Ribosome-binding factor A is a small bacterial protein that assists maturation of the small ribosomal subunit, and the target here was its form from Chloroflexota. The site addressed by a 91-residue helical minibinder spanned helices, strands and connecting loops, with exposed nonpolar side chains set among charged ones.

Target sequence: MDDRRIKKINDLLQEELGWLITTELKDPRLSLLLTVTKVISNKDLKSAKIMVSVMGSPEEQQNAIKALNDASGYIHNELKSKIRLRYLPYLKFLLDDSIDNLINLPNTAD

Starting binder sequence: NVKKFKKESGDYLMKELKKALKYLEELYKEGVEGLAEIIVDKFIELTIKLRKKIEEIAKKYGVSDRAYRRMFLRAKAIAQKDFTKAYEKAQ

The binder's second helix lay against target Arg29, Leu32 and Leu33. Its third helix ran from target Glu15 and Trp19, across the strand residues Leu34, Thr35 and Ser53, to Met55 and Ile99. All structures, and all verdicts on binding, came from computation rather than measurement. Each candidate was built from the working design, the best found up to that point, and compared with it.

The first candidate carried V40K in the second helix, where valine had rested on target Leu33. This variant was predicted to bind the target better, and it became the working design. Lys40 kept the Leu33 contact, reached target Met55 and formed a salt bridge with Glu60, though it also approached the like-charged Arg29. Elsewhere, binder Arg51 gained a contact with target Thr23. The longer side chain probably helped by covering more nonpolar surface, perhaps aided by the charge pair.

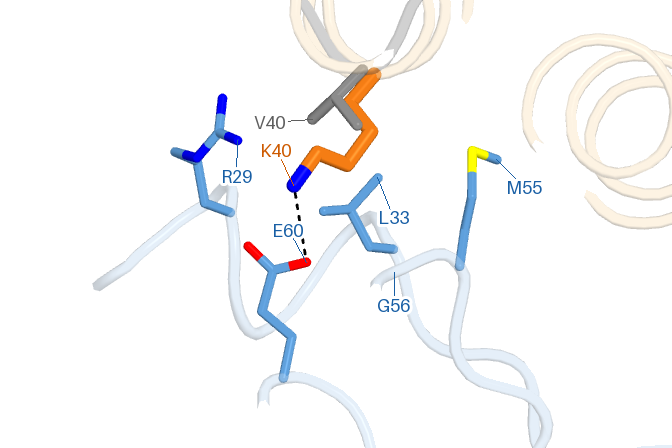
V40K, with the old side chain in gray, the new one in orange, and target residues including Arg29, Leu33, Met55 and Glu60 in blue. These views use one predicted model apiece and draw its polar contacts as dashes; the text goes by what most predictions agree on, which may be fewer bonds.

The next candidate combined R51E in the second helix with T84W in the third. Arg51 had lain against target Trp19 and Thr23, and Thr84 against Ile99. The variant lost predicted affinity and was set aside. Glu51 made no lasting contact with the target, while Trp84 met Val54 and Met55 instead of Ile99. Either the loss of arginine's packing or the bulk of the indole could have been responsible.

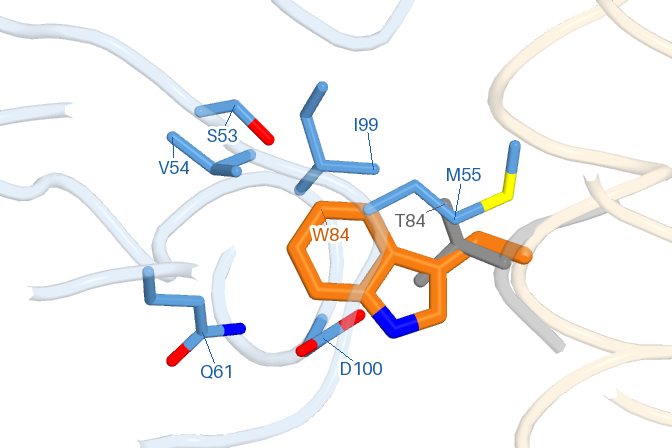
T84W beside target Val54, Met55 and Ile99.

K40W replaced the lysine that touched target Leu33 and Met55 and paired with Glu60. Computed affinity diminished relative to the working design, so lysine stayed. Tryptophan lay against Leu33 and Glu60, with neither the salt bridge nor the Met55 contact, and binder Ile44 and Ile48 lost contact with target Leu33 and Leu32, respectively. The rigid ring seemed to disturb packing along the second helix.

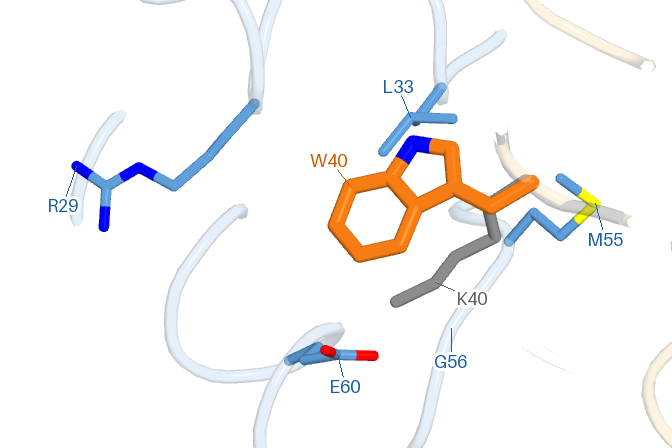
K40W among target Arg29, Leu33, Met55 and Glu60.

K6N, in the first helix, came together with L73F in the third. Lys6 had hydrogen-bonded to target Thr108, and Leu73 had sat on Gly18 and Trp19. Carrying both changes, the binder was expected to bind worse than the working design, and neither was kept. Asn6 only grazed target Asp110. Phe73 retained leucine's partners, but binder Arg51 lost its contact with Trp19. Crowding around that tryptophan was a plausible cause, as were the missing hydrogen bonds.

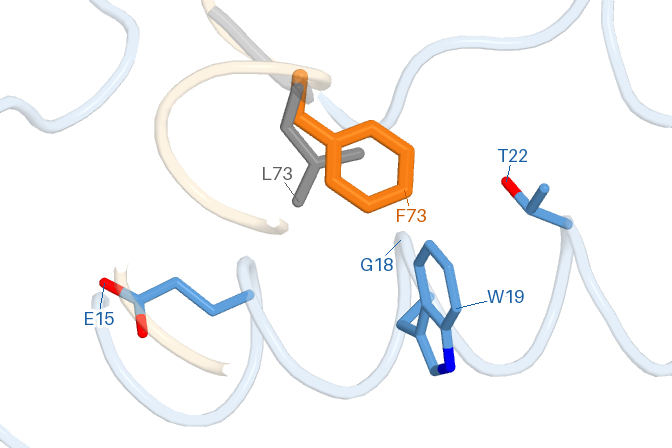
L73F against target Glu15, Gly18, Trp19 and Thr22.

E37D shortened a second-helix glutamate that formed a salt bridge with target Arg29 while lying near Glu60. The prediction for this variant was that it bound about as well, and Glu37 remained. Aspartate engaged neither residue consistently. An attraction and a repulsion had been removed together, and their effects may have cancelled.

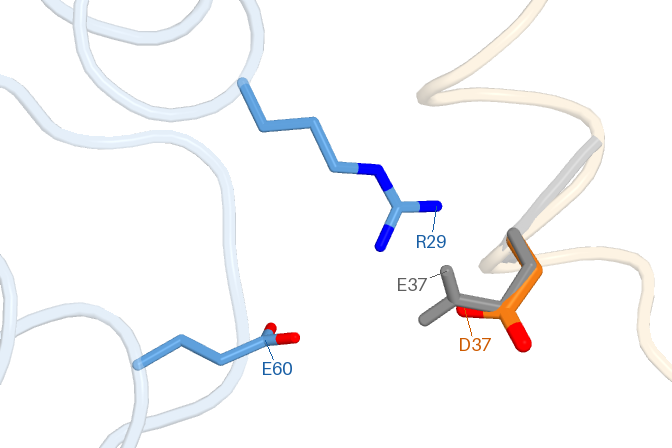
E37D with target Arg29 and Glu60.

Q80H altered the third helix where it crossed the target's strands. Glutamine had hydrogen-bonded to target Thr35 and the backbone of Leu33, and had touched Leu102. The Q80H variant gained predicted affinity and became the working design. Histidine gave up the backbone bond but preserved the Thr35 bond, and it fitted against target Leu34, Thr35, Ser53, Met55 and Leu102. Nearby, binder Lys76 exchanged hydrogen bonds to target Thr35 and the Leu32 backbone for bonds to Thr22 and the Ser31 backbone. A compact ring offering both a flat face and polar nitrogens appeared to suit this partly polar, partly nonpolar surface.

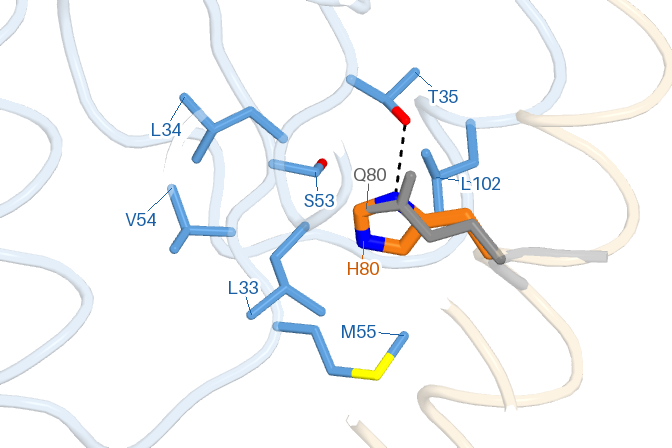
Q80H among target Leu34, Thr35, Ser53, Met55 and Leu102.

H80M then replaced that histidine, while K81I replaced the adjacent lysine, which lay along target Ile99 and Leu102. Modelled affinity fell below that of the working design, and the pair was dropped. Ile81 added a contact with target Ile103. Met80 touched Ser53, Val54, Met55 and Leu102 but no longer engaged Leu34 or Thr35. Loss of the ring and its hydrogen bond was the likelier cause, although the changes were not tested apart.

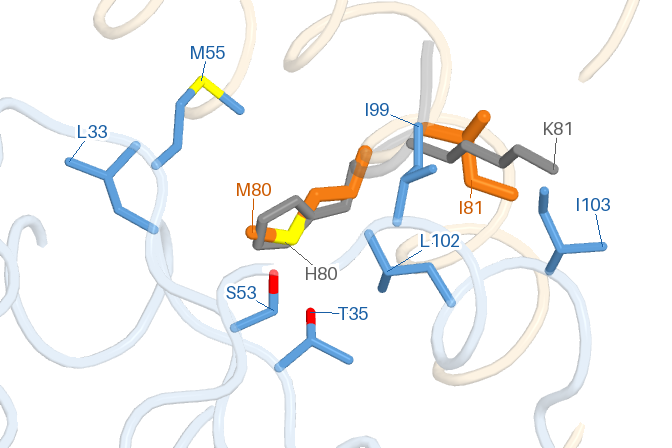
H80M and K81I with target Thr35, Ser53, Met55, Ile99, Leu102 and Ile103.

E37D was tried again, now alongside His80, with the glutamate still close to target Arg29 and Glu60. With this change the binder was predicted to bind like the working design, which stood unaltered. Aspartate once more fell out of regular contact, consistent with a small net contribution from this position.

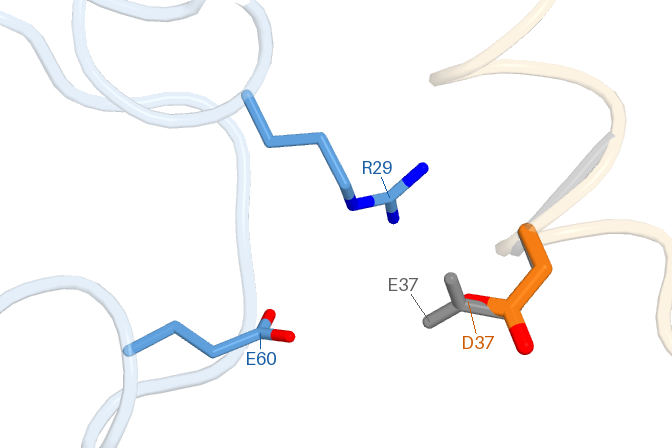
E37D near target Arg29 and Glu60.

Another candidate joined K6A to L73K. Lys6 now only brushed target Thr108 and Asp110, whereas Leu73 covered Glu15, Gly18 and Trp19. This variant was computed to bind the target far worse and was discarded. Ala6 had no regular partner, and Lys73 touched only Glu15. Glycine leaves an open patch on a helix that a partner's nonpolar side chain can fill, so putting a charge there and uncovering Gly18 and Trp19 probably did most of the harm. A share for K6A could not be excluded.

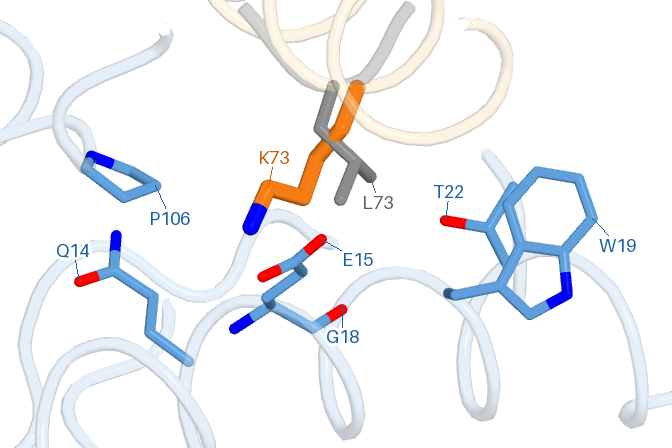
L73K facing target Glu15, Gly18, Trp19 and Thr22.

R66H changed an arginine early in the third helix that formed a salt bridge with target Glu15. The variant kept its predicted affinity but was not adopted. Histidine hydrogen-bonded to the same glutamate, while binder Arg70 also lost its salt bridge to it. A neutral polar contact seemed sufficient at this end of the interface.

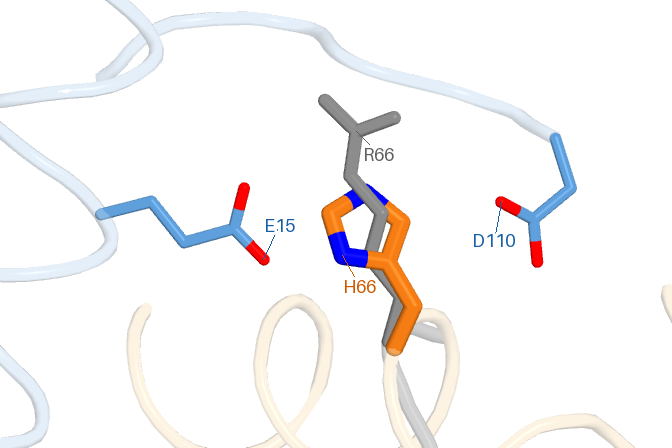
R66H with target Glu15 and Asp110.

R74K exchanged one basic residue for another at a third-helix position that just skimmed target Leu105. Affinity was retained in the prediction, and the working design kept Arg74. Lysine made only glancing contact with target Leu105 and Asn107, suggesting that little was at stake there.

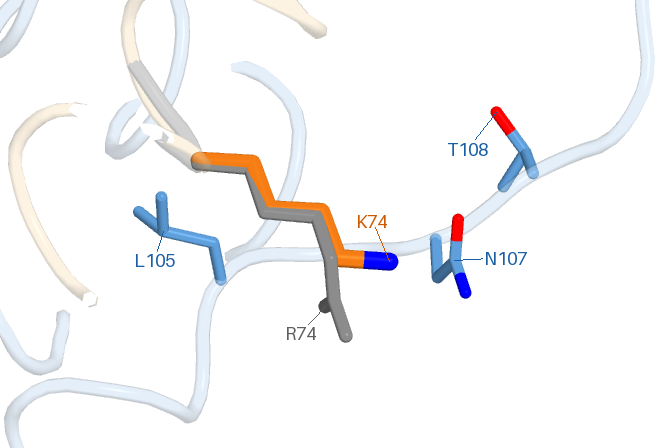
R74K near target Leu105, Asn107 and Thr108.

F72Q removed a third-helix aromatic ring that lay against target Trp19 and Thr22. Carrying F72Q, the binder was modelled as binding worse than the working design, so phenylalanine stayed. Glutamine still reached Trp19 but lost Thr22. Because this change came alone, it gave direct evidence that the position mattered, most likely through the broad nonpolar face that an amide could not supply.

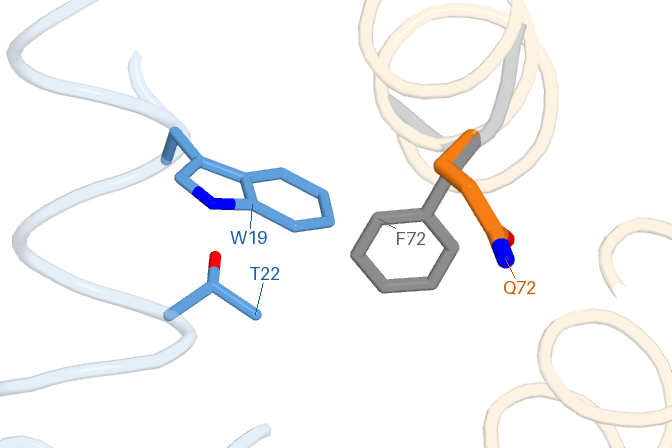
F72Q against target Trp19 and Thr22.

I48T put a smaller, more polar residue in the second helix, where isoleucine had leaned on target Leu32. Predicted binding proved about the same, and the change was not carried forward. Thr48 scarcely reached Leu32, but the neighbouring binder residue Thr47 came into contact with it and may have compensated.

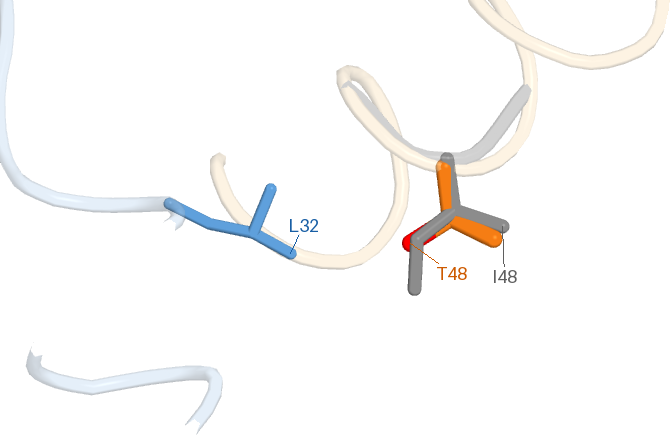
I48T beside target Leu32.

L73F returned, this time with K76L. Leu73 had covered target Glu15, Gly18 and Trp19. Lys76, a helical turn away, had lain along target Thr22 and Leu32 while hydrogen-bonding to Thr22 and the backbone of Ser31 and Leu34. The variant lost a great deal of predicted affinity and was rejected. Leu76 only grazed Thr22, and Phe73 left Trp19 to lie on Gln14, Glu15 and Gly18. The whole binder shifted, and its Glu37 lost the salt bridge to target Arg29. Leucine's side chain cannot donate hydrogen bonds to backbone carbonyls, so the lysine had plausibly held the helix in register, although L73F may also have contributed.

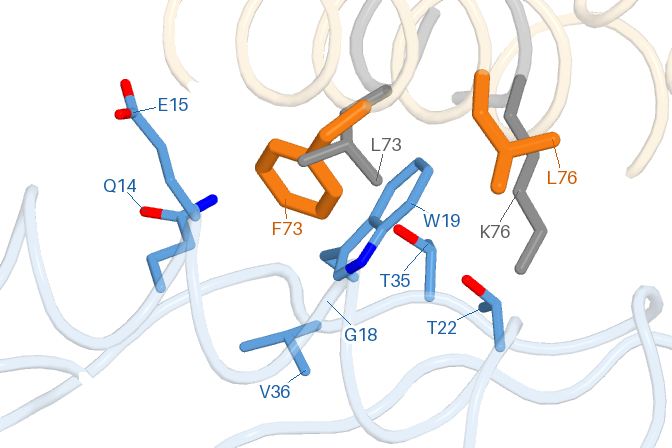
L73F and K76L with target Gln14, Glu15, Gly18, Trp19 and Thr22.

K81Y and T84L were made together, farther along the third helix. Lys81 had touched target Ile99 and Leu102, and Thr84 had touched Ile99. Computed affinity improved, and this candidate became the working design. Tyr81 kept lysine's partners and extended to target Ile103, Leu84 spanned Met55 and Ile99, and binder His80 gained a hydrogen bond to target Ser53. Fuller coverage of this hydrophobic patch was the probable benefit, with the credit belonging to the pair.

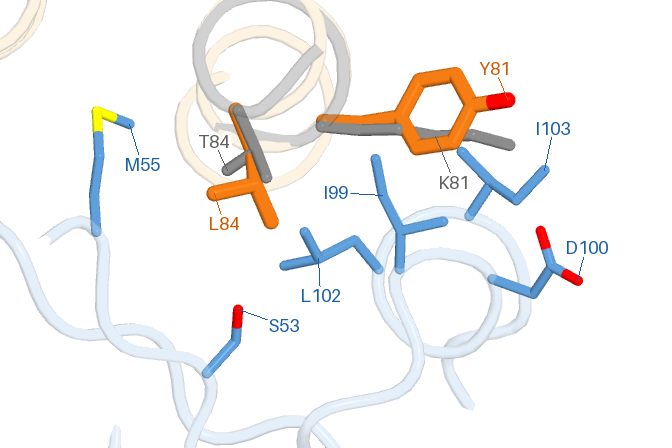
K81Y and T84L among target Met55, Ile99, Leu102 and Ile103.

R70M replaced a third-helix arginine that lay against target Glu15 and Thr108, forming a salt bridge with the former and a hydrogen bond to the backbone of the latter. With R70M, the binder was expected to bind like the working design, which kept its arginine. Methionine preserved only the packing against Glu15. A new salt bridge between binder Arg69 and target Glu16 may have offset the lost polar contacts.

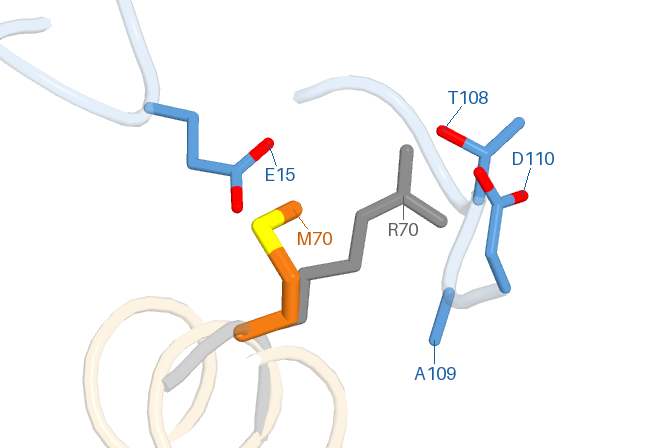
R70M with target Glu15, Thr108 and Asp110.

K40L was combined with R74Q. Lys40 had touched target Leu33 and Met55 and paired with Glu60 close to Arg29, while Arg74 had brushed Leu102, Ile103 and Leu105. This variant was predicted to bind about equally well, and neither change was taken up. Gln74 had no persistent partner. Leu40 kept Leu33 and Met55 while shedding both the attraction to Glu60 and the repulsion from Arg29. Lysine and leucine both reached Met55, whereas valine and tryptophan had not, which suggested that this reach mattered more than charge.

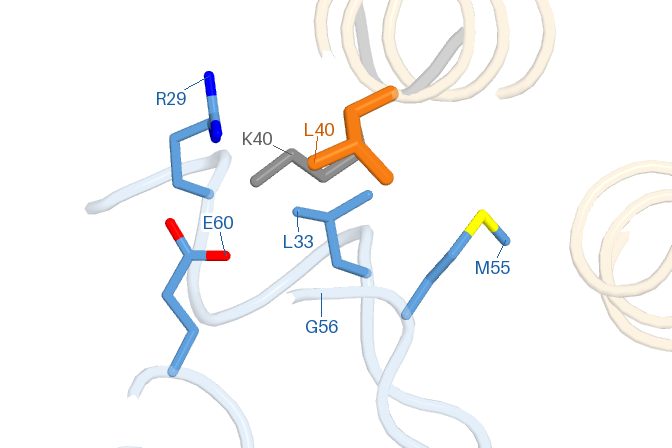
K40L among target Arg29, Leu33, Met55 and Glu60.

The best design overall carried V40K, Q80H, K81Y and T84L. It was predicted to bind far better than the starting design, and its interface was modelled with confidence.

Final binder sequence: NVKKFKKESGDYLMKELKKALKYLEELYKEGVEGLAEIIKDKFIELTIKLRKKIEEIAKKYGVSDRAYRRMFLRAKAIAHYDFLKAYEKAQ

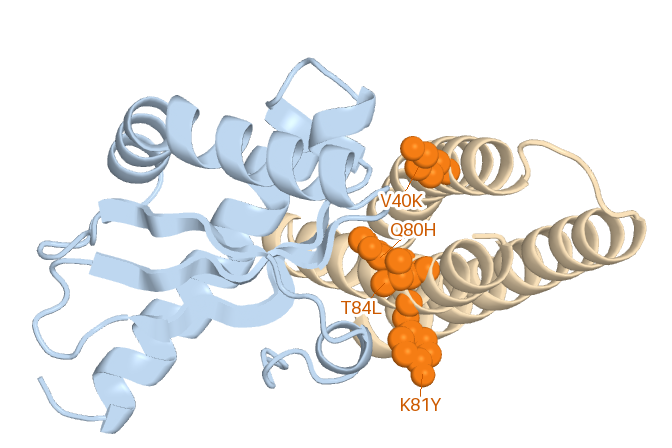
The final complex, with the target in pale blue, the binder in pale orange and the side chains that differ from the start as orange spheres.

Taken together, the predictions favored a binder whose third helix placed polar anchors between hydrophobic patches. At one end, Phe72 and Leu73 supplied an aromatic and an aliphatic side chain for target Gly18, Trp19 and Thr22. In the middle, Lys76 offered a long hydrogen-bond donor to the backbone of target Ser31 and Leu34, and His80 a compact polar ring to Thr35 and Ser53. At the other end, Tyr81 and Leu84 jointly covered target Met55, Ile99, Leu102 and Ile103. On the second helix, position 40 was best served by a flexible or aliphatic chain reaching both Leu33 and Met55 of the target.

Binder positions 37, 48, 66, 70 and 74 tolerated the substitutions tried, even where salt bridges were lost. The predictions disfavored tryptophan at 40 and glutamine at 72. On the less direct evidence of paired changes, they also argued against a charge or a larger ring at 73, nonpolar replacements at 76 or 80, and glutamate at 51 combined with tryptophan at 84.